Substitutions in a minibinder against RNA pseudouridylate synthase

The target is RNA pseudouridylate synthase from Eubacteriales.

Target sequence: MKKYRILYEDKDLLAVYKPAGVATQSARPTVPDLMSMLQNEMILRGEKIQLRLVNRLDQPVEGILLVAKNRDAAADLSRQAADHTRMEKWYQALVCGKLPEKEGMLVDYLTEDARANRSGVCTPDTPGAKECRLSYRVLEEGGGWSLVEIRLLTGRRHQIRVQMAHAGAPVMGDRKYGKADPGSRGLALCSFRLTFCHPRTGEVLSFQIDPAFPVPPTAL

Starting binder sequence: RRRYRLFLEEVPPEPGSSGRAFVLELESKKEGSDVRIWRQKRITASQVTPESLARLTARFIEDANR

Co-folded model of the target and the binder:
Amino acid sequence: MKKYRILYEDKDLLAVYKPAGVATQSARPTVPDLMSMLQNEMILRGEKIQLRLVNRLDQPVEGILLVAKNRDAAADLSRQAADHTRMEKWYQALVCGKLPEKEGMLVDYLTEDARANRSGVCTPDTPGAKECRLSYRVLEEGGGWSLVEIRLLTGRRHQIRVQMAHAGAPVMGDRKYGKADPGSRGLALCSFRLTFCHPRTGEVLSFQIDPAFPVPPTAL
Amino acid sequence: RRRYRLFLEEVPPEPGSSGRAFVLELESKKEGSDVRIWRQKRITASQVTPESLARLTARFIEDANR
Repeated sequence: MKKYRILYEDKDLLAVYKPAGVATQSARPTVPDLMSMLQNEMILRGEKIQLRLVNRLDQPVEGILLVAKNRDAAADLSRQAADHTRMEKWYQALVCGKLPEKEGMLVDYLTEDARANRSGVCTPDTPGAKECRLSYRVLEEGGGWSLVEIRLLTGRRHQIRVQMAHAGAPVMGDRKYGKADPGSRGLALCSFRLTFCHPRTGEVLSFQIDPAFPVPPTAL
Repeated sequence: RRRYRLFLEEVPPEPGSSGRAFVLELESKKEGSDVRIWRQKRITASQVTPESLARLTARFIEDANR
């Protein structure tokens, strides 16, 4: 029974935990999503607020999302989210196998296939290719797995999942880009830390949670 | 209950600035909560006094309790 939680709230913004398996925002009116649930909560409080997305997570990804409570906050936070030097988006992932280096940067080019709901690695000359970047650091390793801390430097569709799979270390539980098993749990990927400047005060705010996905014991 | 940790760190000055610069950071976590929250404010060397730090800390704690 996983439910969203409001981690922080003021008059300008919400920081919200999105559980794995909940869509951030769905175009389908019959599919419950996080934004609809939050908007309903505002209505039940008697608040006449139109919530606005700042960033989004893939449906199987858990973690921290920002939601703006007014237009000025939405404009400012959206500018920060688009500039990855101003908003720091940190993830933890449990990946299969080992990465060749304990830390590094992955630079790839991705295309999107909307009909298949997939992204793929391509050459820079491929029509529609967009550069994607992430940096990573291995936190722990065990038999057949690595726990990796990741900072996104771009925000392409399925970026972490595609880049880690391309590097030979797919995220555990990834049915689209990795190896699924019959009893596999959800995707072991969490937006666990987010740092940005408050849209009204300019003060740096940072939120951090522990991932809900399990990590195997190091000793095997 | 909430637990607080306060940190003061010298940082590089803003581009075009010649003075020493510092960051005051307040880490807070409510007991039983799964979220840690940090607030940071850049301050000048002239603000690094016992009186100014006490006032800033009190405000940080007050803001964290909202």

All structures and changes in binding described here are computed predictions, not laboratory measurements.

(1) As a result of p.Gln40Thr, predicted affinity holds. Binder residue 40, in strand 3, keeps its backbone hydrogen bond with target Val204, although threonine loses the packing that glutamine has there. Binder Trp38 adds a hydrogen bond to target Ser206. This position appears to contribute mainly through its backbone, and the starting sequence remains the working design.

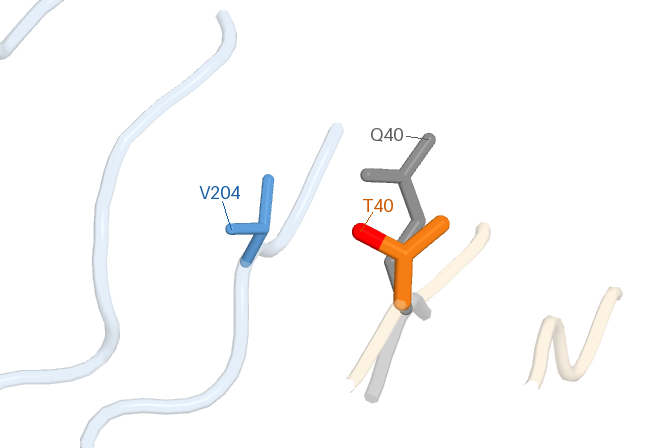
The p.Gln40Thr substitution beside target Val204, with the old side chain in gray, the new one in orange and target residues in blue. In every panel, a dashed line is a polar contact in that particular model; the discussion ignores those that don't recur across predictions.

(2) The substitution p.Arg39Ile is a probable improvement in modelled binding. In strand 3, arginine forms a hydrogen bond to target Tyr8 and a salt bridge with target Glu203. Isoleucine gives up both and rests against target Glu203 and Leu205, while binder Asp34 gains contacts with target Ile209 and Asp210. A compact, strand-favoring hydrophobic residue seems to be worth more here than the polar bonds. The working design takes on Ile39.

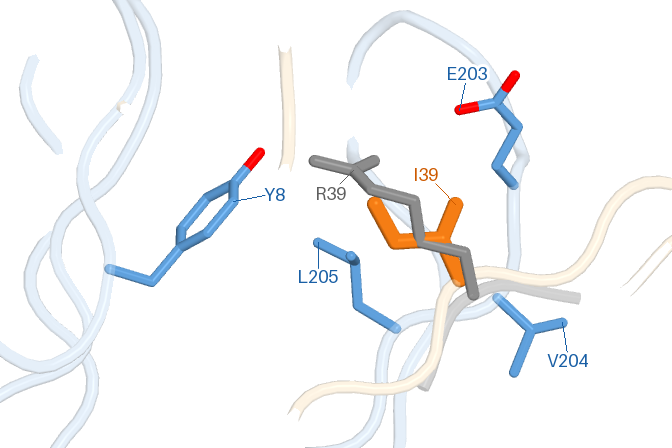
The p.Arg39Ile substitution with target Tyr8, Glu203, Val204 and Leu205.

(3) The computed verdict on p.Asp34Glu is greatly reduced binding. From its binder loop, Asp34 forms a salt bridge with target Arg5, lies against target Ile209 and Asp210, and hydrogen-bonds to the latter's backbone. The glutamate variant cannot be placed reliably on the target, so its contacts are unknown. Since the charge is conserved, the extra methylene group is the likely cause. Asp34 stays.

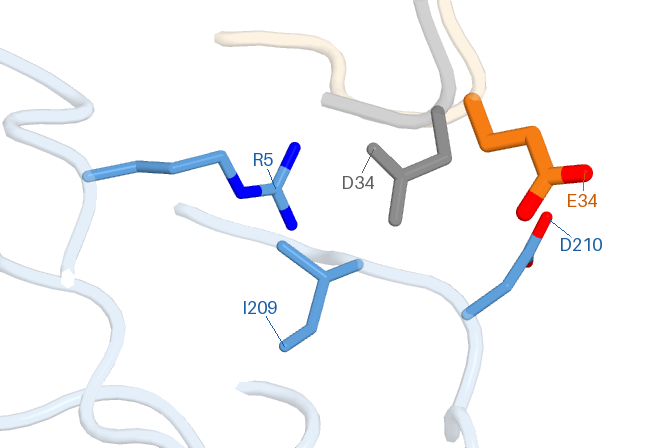
The p.Asp34Glu variant laid onto the earlier design's pose, with target Arg5, Ile209 and Asp210.

(4) In predicted binding, p.Asp34Asn is probably indistinguishable from the working design. Asparagine loses the salt bridge with target Arg5, but also removes a negative charge beside target Asp210, and it forms hydrogen bonds with target Gln208 and Asp210. These effects may cancel, suggesting that the charge is dispensable if the side chain stays short. The substitution is not carried forward.

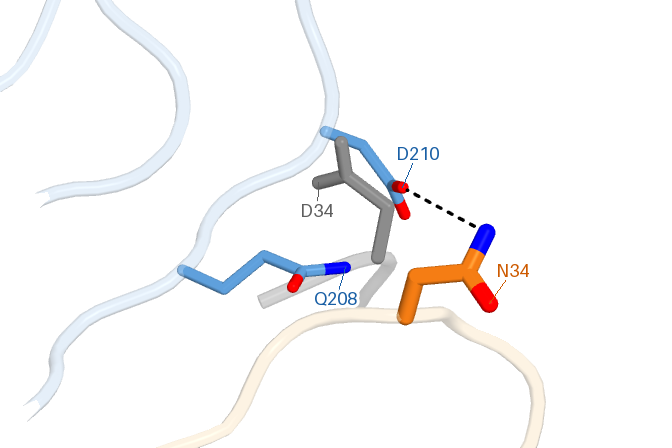
The p.Asp34Asn substitution with target Gln208 and Asp210, the old binder laid onto the new pose.

(5) Put briefly, the prediction for p.Asp63Met is far better. Aspartate in binder helix 1 holds a negative charge close to target Glu203. Methionine is neutral and only grazes target Tyr8, Glu203 and Leu205, while binder Arg66 gains contact with that tyrosine. With such light packing, relief of repulsion is a plausible source of much of the gain. Met63 joins Ile39 in the working design.

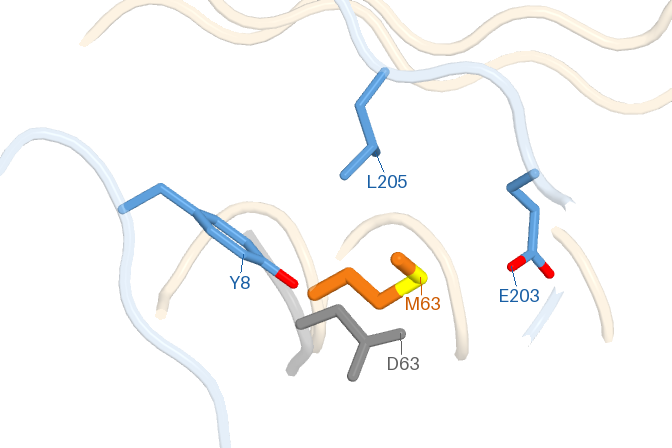
The p.Asp63Met substitution with target Tyr8, Glu203 and Leu205.

(6) With p.Asp34Gln, predicted affinity decreases sharply. Glutamine in the binder loop still touches target Asp210, but loses the hydrogen bond to its backbone, the contact with target Ile209 and the salt bridge with target Arg5. Both longer residues thus fare badly, whereas neutral asparagine is tolerated, which points to length rather than charge. Asp34 is retained.

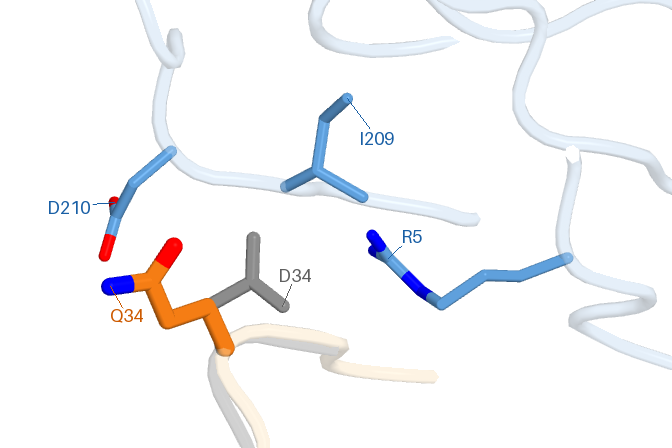
The p.Asp34Gln substitution with target Arg5, Ile209 and Asp210.

(7) The substitution p.Met63Glu is a probable impairment of modelled binding. It replaces methionine's light contacts with a negative charge on helix 1 near target Glu203, and binder Arg66 loses its packing against target Asp10. Both acidic residues rank below methionine here, supporting the inference of repulsion. The working design keeps Met63.

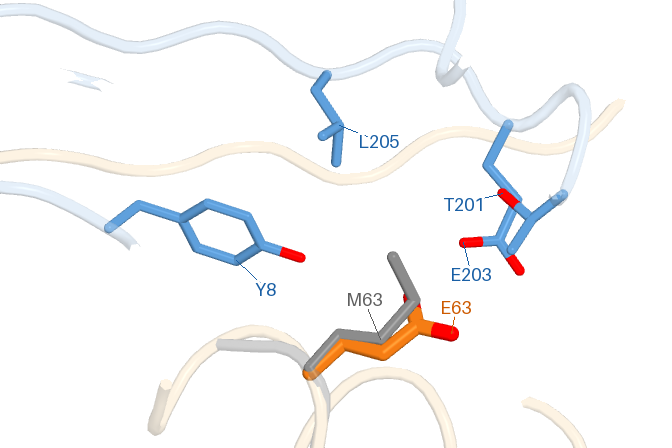
The p.Met63Glu substitution with target Tyr8, Thr201, Glu203 and Leu205.

(8) For p.Ile39Glu, the computed verdict is much weaker binding. Isoleucine in strand 3 sits against target Glu203 and Leu205, whereas the variant yields no dependable binding arrangement. In the earlier geometry, glutamate would put a carboxylate beside one acidic and one hydrophobic residue, presumably suiting neither. Ile39 stays.

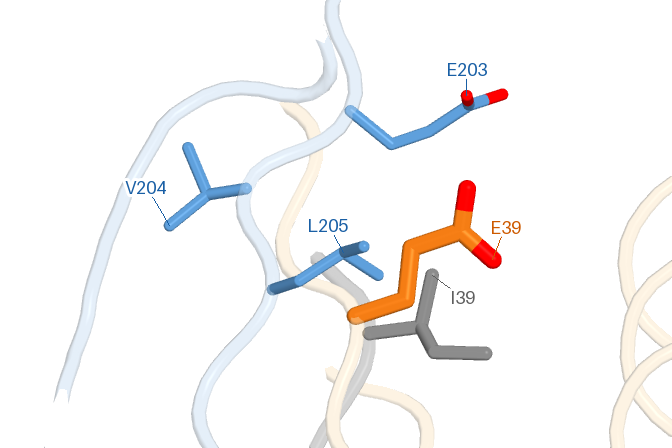
The p.Ile39Glu variant laid onto the earlier design's pose, with target Glu203, Val204 and Leu205.

(9) The p.Arg59Leu variant is expected to bind about as tightly as the working design. Arginine in helix 1 forms a salt bridge with target Glu203, which leucine merely brushes. Meanwhile, binder Met63 settles against that glutamate and binder Arg66 gains a hydrogen bond to target Tyr8. Either the salt bridge contributes little or these contacts offset its loss. Arg59 remains.

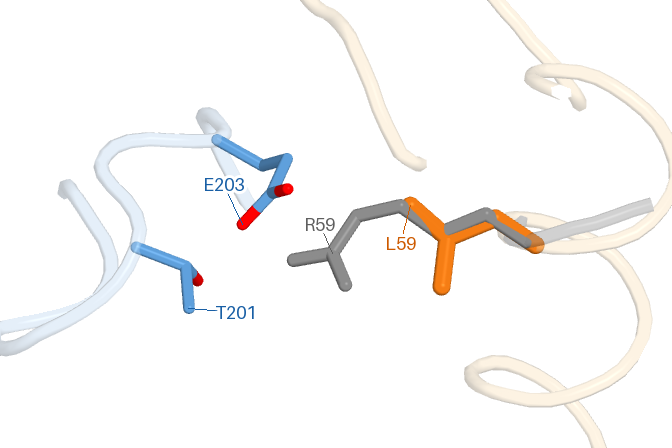
The p.Arg59Leu substitution with target Thr201 and Glu203.

(10) In a word, the predicted effect of p.Ile37Leu is neutral. Both isomers reach from strand 3 to lie against target Phe207, although binder Val35 loses its contact with target Leu7 in the variant. Where the side chain branches seems to matter little here, and the working design is unchanged.

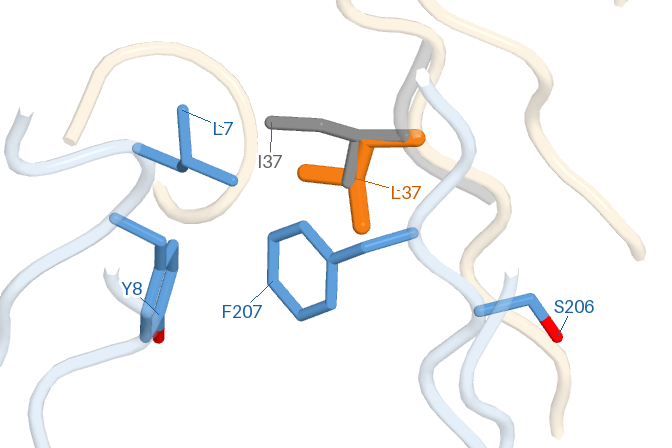
The p.Ile37Leu substitution with target Leu7, Tyr8, Ser206 and Phe207.

(11) As a result of p.Ile37Lys, predicted affinity increases. Lysine preserves the contact with target Phe207 and adds a hydrogen bond to the backbone of target Leu7. Its hydrocarbon stem can plausibly stand in for isoleucine while its amino group reaches a polar partner. Elsewhere, binder Arg66 gains a hydrogen bond to target Tyr8 and a backbone pairing with target Glu9, so the benefit may be spread over several contacts. Lys37 enters the working design.

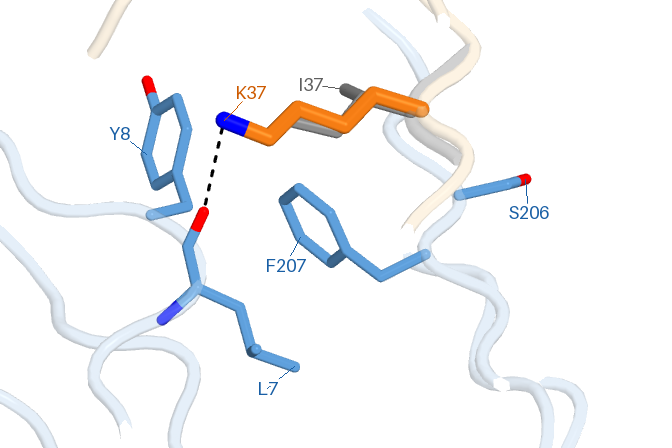
The p.Ile37Lys substitution with target Leu7, Tyr8, Ser206 and Phe207.

(12) On this target, p.Lys37Arg is modelled as a probable large impairment. Like lysine, arginine touches target Phe207 and hydrogen-bonds to the backbone of target Leu7, so the local contacts do not explain the result. Binder Arg66 does lose its backbone pairing with target Glu9, which may mean that the bulkier guanidinium group disturbs the fit nearby. Lys37 is kept.

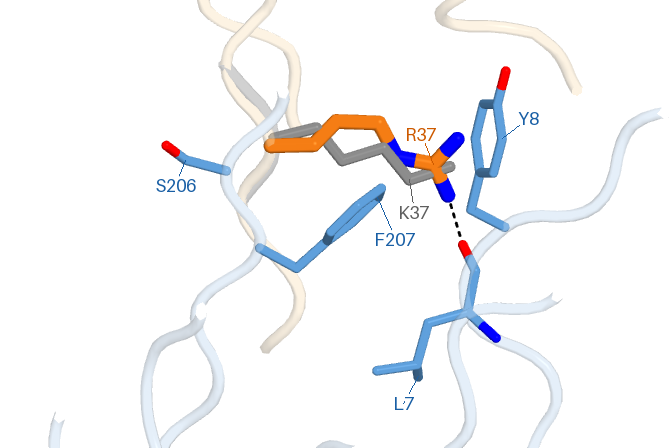
The p.Lys37Arg substitution with target Leu7, Tyr8, Ser206 and Phe207.

(13) The computed verdict on p.Arg59His is essentially unchanged binding. The salt bridge from helix 1 to target Glu203 becomes a hydrogen bond. Binder Lys41 gains contact with the same glutamate, and binder Met63 with target Leu205. Together with the leucine variant, this suggests that position 59 does not need a positive charge. The working design retains arginine.

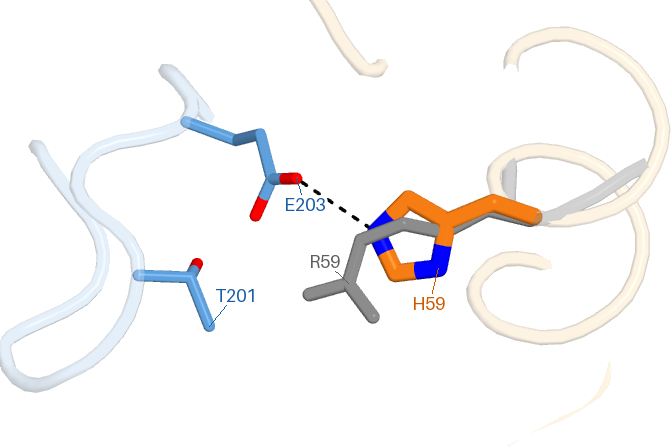
The p.Arg59His substitution with target Thr201 and Glu203.

(14) The p.Lys41Ala variant is predicted to bind more loosely than the working design. Both lysine and alanine at this strand 3 position make only marginal contact with target Glu203, so direct contacts offer little explanation. Binder Arg66 loses its hydrogen bond to target Tyr8, and removing a positive charge near the glutamate may also carry a cost. Lys41 stays.

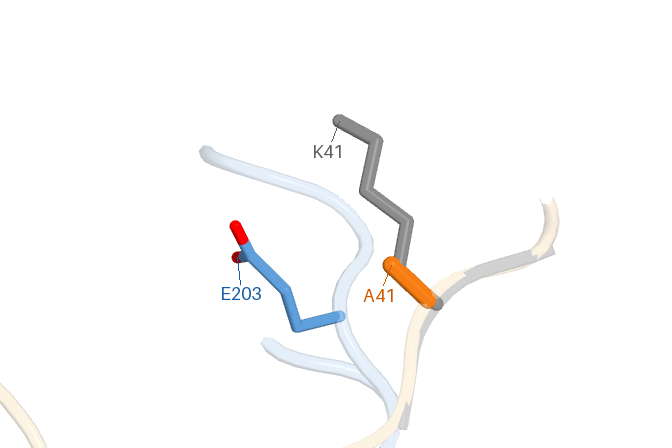
The p.Lys41Ala substitution with target Glu203.

(15) Summed up in a word, the prediction for p.Arg36Thr is neutral. With either residue, this strand 3 position makes a backbone hydrogen bond with target Gln208. As at binder position 40, the main chain appears to do the work, and threonine is well suited to a strand. Arg36 is retained.

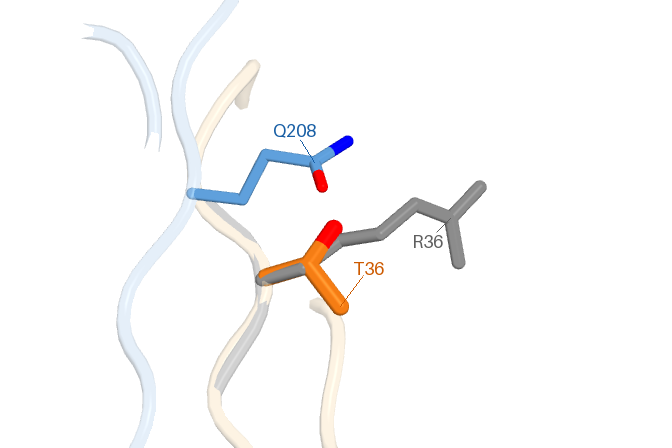
The p.Arg36Thr substitution with target Gln208.

The best design of the series carries p.Ile37Lys + p.Arg39Ile + p.Asp63Met. It ranks far above the start in predicted binding, and its interface is modelled with confidence.

Final binder sequence: RRRYRLFLEEVPPEPGSSGRAFVLELESKKEGSDVRKWIQKRITASQVTPESLARLTARFIEMANR

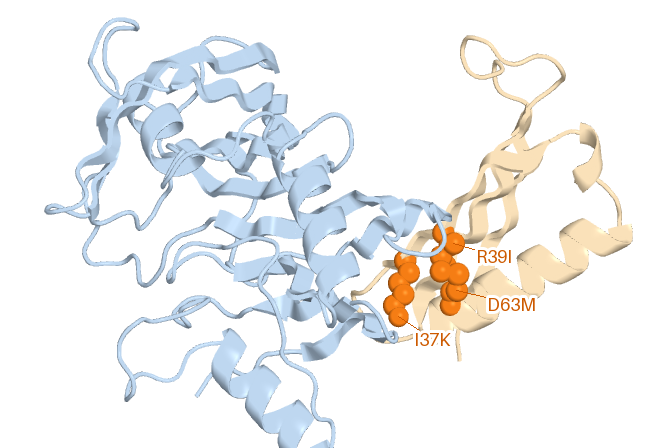
The whole final complex, with the target in pale blue, the binder in pale orange and side chains that differ from the start as orange spheres.

The predictions favor a binder that pairs a strand with the target, joining the backbones of binder residues 36, 38 and 40 to target Gln208, Ser206 and Val204, respectively. Positions 36 and 40 each accept threonine, while side chain choice matters more at the intervening positions 37 and 39. Lysine does best at 37, reaching both target Phe207 and the backbone of target Leu7, and hydrophobic isoleucine does best at 39, beside target Glu203 and Leu205.

Around this core, the predictions favor a short aspartate or asparagine at binder position 34, lysine over alanine at 41, and uncharged methionine at 63. Binder position 59 tolerates arginine, leucine or histidine. Binder Arg66 engages target Tyr8, Glu9 and Asp10, although no variant tests it directly. The choices predicted to weaken binding, and so to be avoided, are acidic residues at 39 or 63 near target Glu203, the longer glutamate or glutamine at 34, alanine at 41 and arginine at 37.